# Designing a minibinder against a DUF1492 domain-containing protein

The target is a bacterial DUF1492 domain-containing protein: MNAKTYLRQVEVLDHRIDSKIAILGNLKEMATKTTSVMSDVVVCRTRNNHSMEDVIVKIVDMQEQINRDIDRLVDLKREIMERIQAVPDQRLQSILELHYICGKTWEDIAAELGCTTSNVFKMHARALQEIEVPDFIENFQ

The starting minibinder is: MSEKAREAAEFMVSRAEEVNGEEVSEDVRRKLFRNIVRGEDPEDVAWMFLEAAGLDDNEDVDAIAEELVEGLERILERQ

Every structure and binding effect described here is a computational prediction, not a measurement.

## D56E

The binder's loop residue D56 packs against the target's K4, forms a salt bridge with it and hydrogen-bonds to H124. Should the D56E design be considered a predicted downgrade from the running best, here the starting design?

Yes, a large one, with no reliable binding pose. Glutamate keeps the charge but is one carbon longer, so the site probably needs a precisely placed carboxylate.

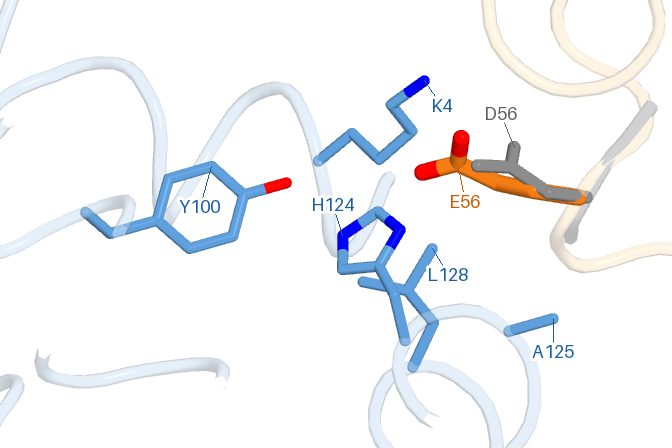
D56E overlaid on the earlier pose near the target's K4 and H124, with the old side chain gray, the new one orange and target residues blue. Throughout, dashed lines are the polar contacts of just the one model drawn; a bond that most other predictions lack is treated as absent in the text.

## L72M

L72, in the binder's helix 4, makes no lasting contact with the target. Is L72M predicted to be beneficial, detrimental or neutral?

Neutral. M72 also stays off the interface, and one hydrophobic side chain apparently serves as well as the other. L72 is kept.

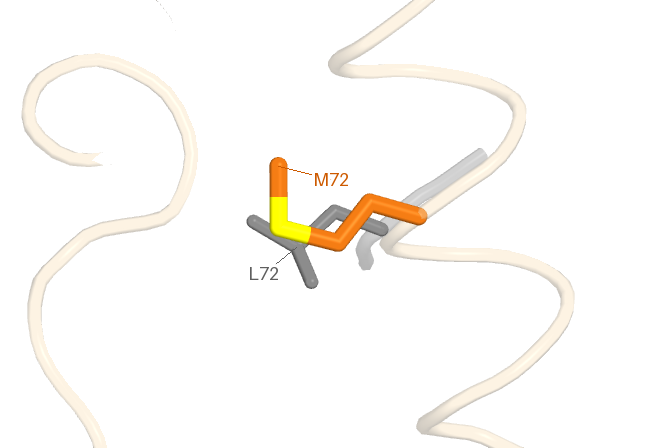
L72M, with no target residue close enough to draw.

## E51I

In the binder's helix 3, E51 packs on the target's W106 and F121 and holds K4 through a salt bridge and a backbone hydrogen bond. Is predicted binding worse or better with E51I?

Much worse, and no dependable pose emerges. Isoleucine is branched and has no polar tip, which probably suits this partly charged site poorly.

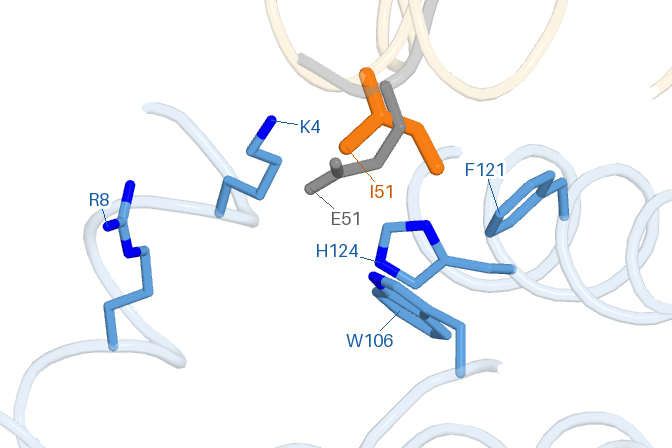
E51I beside the target's K4, R8, W106 and F121.

## D56G

The binder's D56 bridges the target's K4 and H124. Is the D56G design predicted to hold on as well as the running best?

No, far less well, and its position on the target is uncertain. Glycine removes the carboxylate and may loosen the loop. With both a longer acid and no side chain faring badly, aspartate looks specifically required.

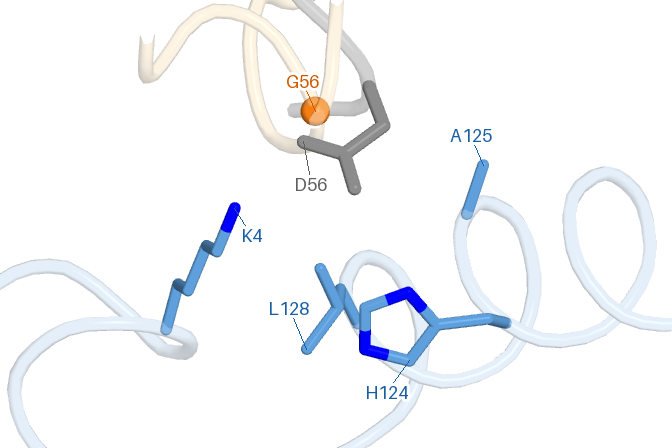
D56G near the target's K4, H124, A125 and L128.

## W47Y and E51Y

In the binder's helix 3, W47 rests against the target's S118, F121 and K122, while E51 touches K4, W106 and F121. Are W47Y and E51Y together expected to enhance or reduce affinity?

They are expected to reduce it sharply, leaving no trustworthy pose. Tyrosine may not replace tryptophan's broad ring, but this design cannot separate the two substitutions.

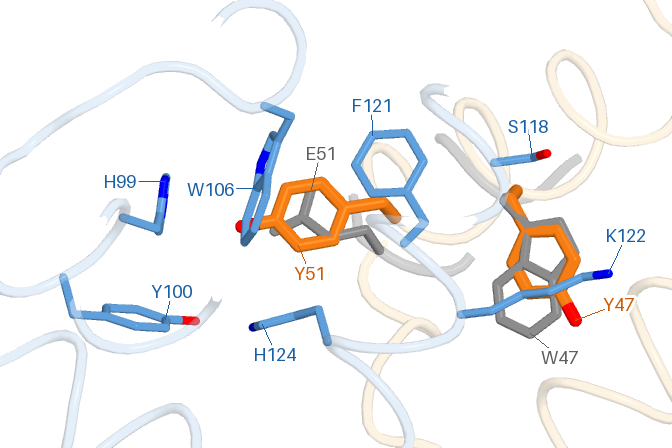
W47Y and E51Y near the target's W106, S118, F121 and K122.

## E43D and D44G

Also in the binder's helix 3, E43 forms a salt bridge with the target's K122, and D44 hydrogen-bonds to S118. How do E43D and D44G affect predicted binding strength?

It is essentially unaffected, and neither is kept. D43 retains the salt bridge and hydrogen-bonds to S118, which G44 only grazes, while the binder's D57 gains packing on the target's N2. The new bond to S118 may offset those lost.

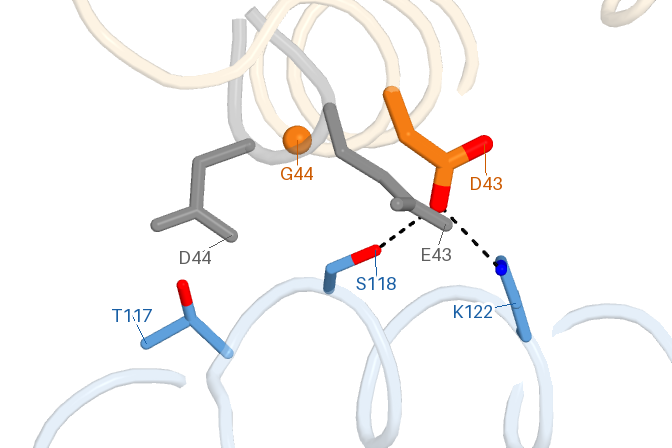
E43D and D44G beside the target's T117, S118 and K122.

## E51Y and D62E

The binder's E51 meets the target's K4, W106 and F121, whereas D62, in helix 4, has no stable partner. Is a design with E51Y and D62E a predicted downgrade?

No, essentially a lateral move, and it is not carried forward. Y51 packs on the target's K4, W106, F121 and H124 and hydrogen-bonds to R8 and W106. E62 forms a salt bridge with the target's R126, and the backbone of D57 bonds to Q129.

Tyrosine's ring and hydroxyl may make up for the lost charge. This casts suspicion on W47Y in the earlier pair, though it is never tested alone.

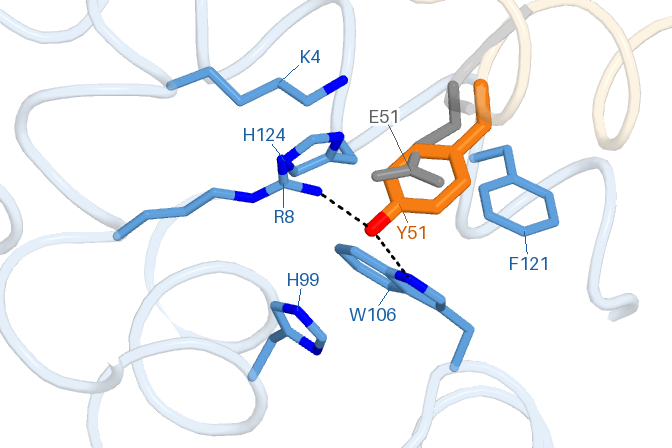
E51Y among the target's K4, R8, W106, F121 and H124.

## R38A and L50I

Neither R38, in the binder's helix 2, nor L50, in helix 3, touches the target consistently. Are R38A and L50I together predicted to be beneficial, detrimental or neutral?

Beneficial, and this design becomes the running best. Both positions remain off the interface, although the binder's D57 gains packing on the target's N2. The contacts do not explain the improvement, and neither substitution can be credited alone.

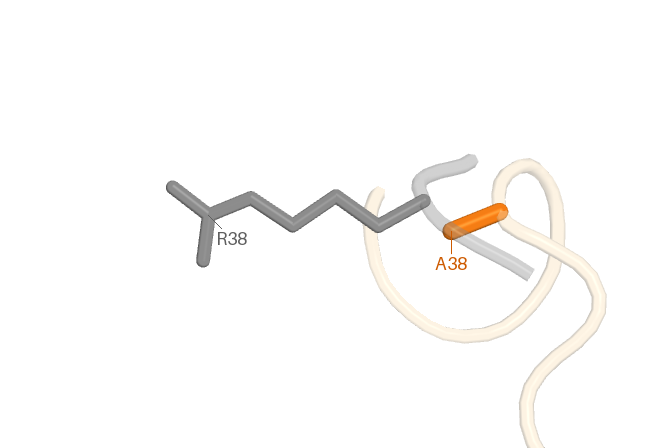
R38A, with no target residue within drawing range.

## D62E

The binder's D62 still has no steady partner on the target. Is predicted binding worse or better with D62E alone?

Neither, so D62 stays. The longer E62 again reaches the target's R126, but an exposed salt bridge may gain little over contact with water.

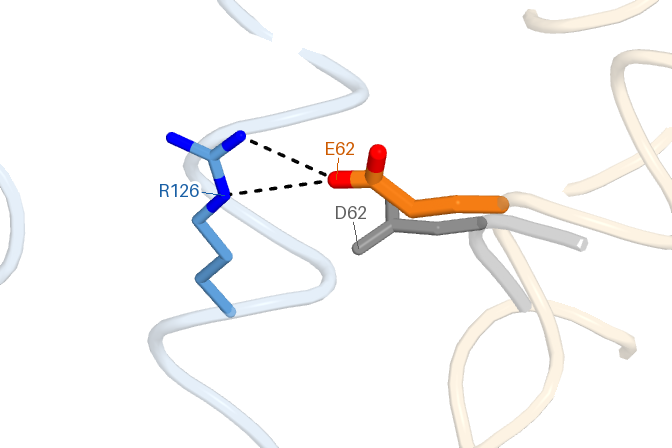
D62E beside the target's R126.

## D44Y and D57N

The binder's D44 hydrogen-bonds to the target's S118, and its loop residue D57 packs on N2. With D44Y and D57N, is the design predicted to hold on as well as before?

Yes, and even better, so both are carried forward. Y44 packs on the target's T117 and F121, N57 keeps the N2 contact, and W47 loses its packing on S118. Extra aromatic cover over F121 is a plausible reason, but N57 may also contribute.

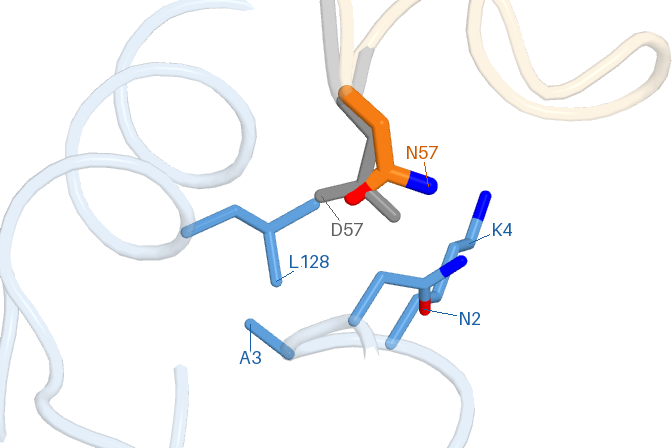
D57N near the target's N2, A3, K4 and L128.

## W47M and N57E

The binder's W47 now lies against the target's F121 and K122, and N57 against N2. Are W47M and N57E expected to enhance or reduce affinity?

A steep reduction is expected, with no credible pose. Flexible methionine may be a poor stand-in for the flat ring, or glutamate may be too long for the loop. Both designs that replace W47 fare badly, but each carries a second substitution.

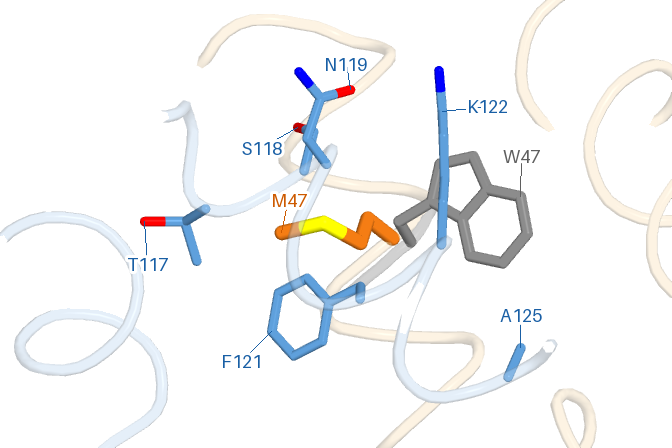
W47M overlaid on the earlier pose near the target's S118, F121 and K122.

## G54D

The binder's loop residue G54 only brushes the target's K4. What does G54D do to predicted binding strength?

It increases, giving a new running best. D54 forms salt bridges with the target's K4 and R8. The gain likely comes from placing an acid between two positive charges that glycine could not pair with.

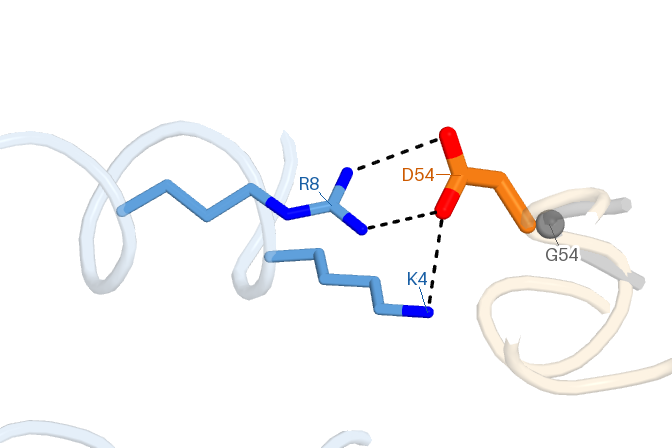
G54D beside the target's K4 and R8.

## E51M

The binder's E51 now forms salt bridges with the target's K4 and R8, hydrogen-bonds to W106 and packs on W106 and F121. Its backbone also bonds to K4. Should E51M be considered a predicted downgrade?

Yes, a downgrade. M51 keeps the backbone bond and the packing, and adds the target's H124, but loses both salt bridges and the hydrogen bond to W106. Packing alone seems insufficient here, since the tolerated tyrosine also supplies hydrogen bonds.

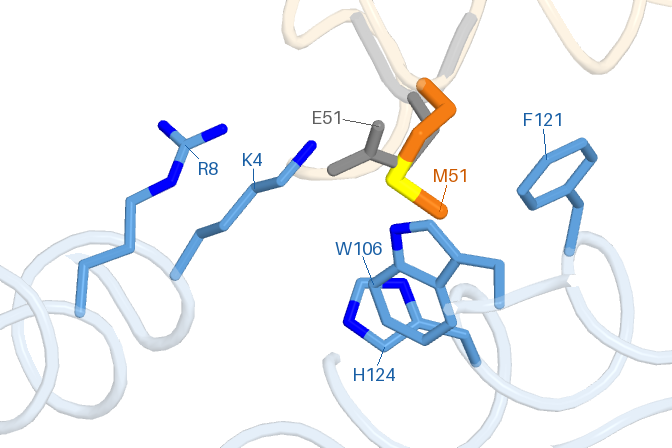
E51M among the target's K4, R8, W106, F121 and H124.

## E51I with D54 present

The binder's E51 shares the target's K4 and R8 with D54, and also contacts W106 and F121. In this setting, is E51I predicted to be beneficial, detrimental or neutral?

Strongly detrimental. I51 has the same partners as M51, and the binder's W47 gains packing on the target's A125. The lost polar bonds probably matter again. The contacts do not explain the steeper drop, though isoleucine's branch near the backbone may fit the helix less well.

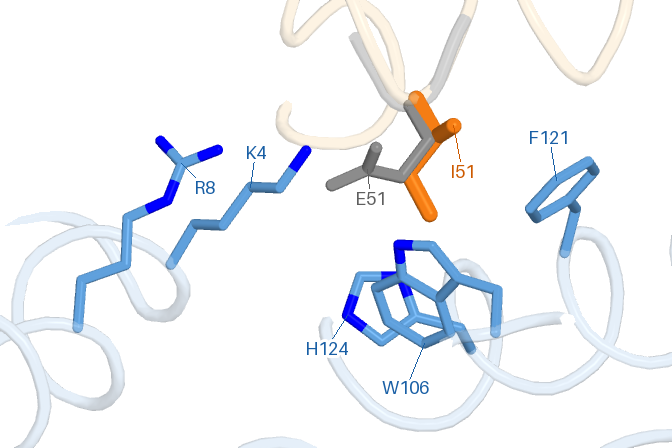
E51I near the target's K4, R8, W106, F121 and H124.

## D54G and N57D

In the binder's loop, D54 pairs with the target's K4 and R8, and N57 packs on N2 and K4. Is predicted binding worse or better when D54G and N57D restore the starting residues?

Worse. G54 hardly reaches K4, while D57 packs on N2 and hydrogen-bonds to the backbone of K4. The lost salt bridges are the likely cause, since G54D helps on its own. The effect of N57D remains unresolved.

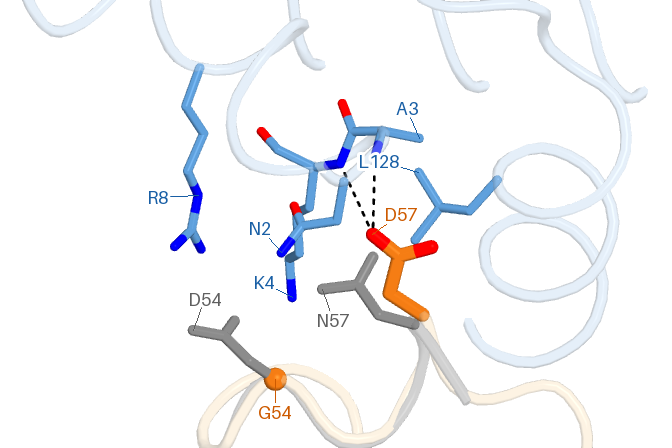
D54G and N57D near the target's N2, K4 and R8.

## D56F

The binder's D56 now packs on the target's K4, A125 and L128, with a salt bridge to K4 and a hydrogen bond to H124. Is the D56F design predicted to hold on as well?

No, far less well. F56 keeps the packing and its backbone bonds to the target's Q129, but both carboxylate bonds vanish. The binder's E51 and D54 also lose the target's R8, and N57 loses K4, although D62 gains a salt bridge with R126. Aspartate's small size and charge probably position the whole loop.

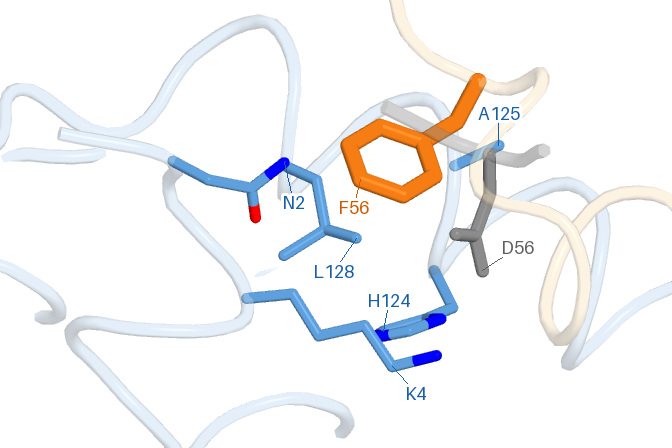
D56F among the target's K4, H124, A125 and L128.

## What this target wants from a binder

The best design carries R38A, D44Y, L50I, G54D and D57N. It is predicted to bind far better than the start, with a confidently modelled interface.

Its sequence is: MSEKAREAAEFMVSRAEEVNGEEVSEDVRRKLFRNIVAGEDPEYVAWMFIEAADLDNNEDVDAIAEELVEGLERILERQ

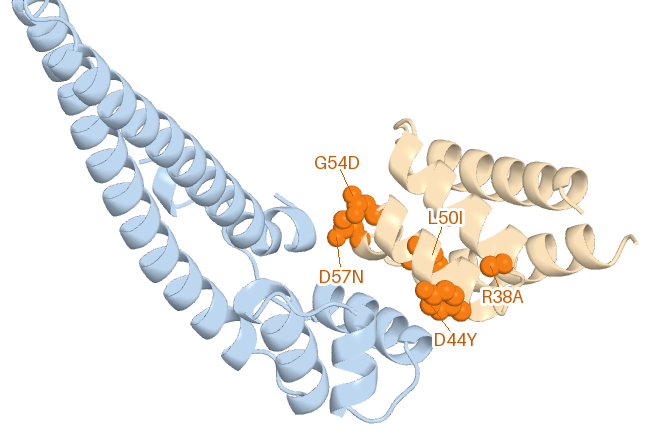
The final complex, with the target pale blue, the binder pale orange and the substituted side chains as orange spheres.

The predictions favor a cluster of acids around the target's K4 and R8. Binder position 56 needs aspartate, which also reaches the target's H124, and position 54 benefits from it. Position 51 needs a side chain that both packs on the target's W106 and F121 and makes polar bonds. Glutamate does this, and tyrosine appears tolerated.

They also favor hydrophobic cover over the target's F121, supplied by the binder's Y44, W47 and M48, though none of these is tested alone. At the edges, the binder's E43 pairs with the target's K122, N57 packs on N2 and K4, and the backbone of N58 bonds to Q129.

The predictions argue against glutamate, glycine or phenylalanine at binder position 56, against nonpolar side chains at 51 and, less certainly, against replacing W47. An extra salt bridge to the target's R126 brings no predicted benefit.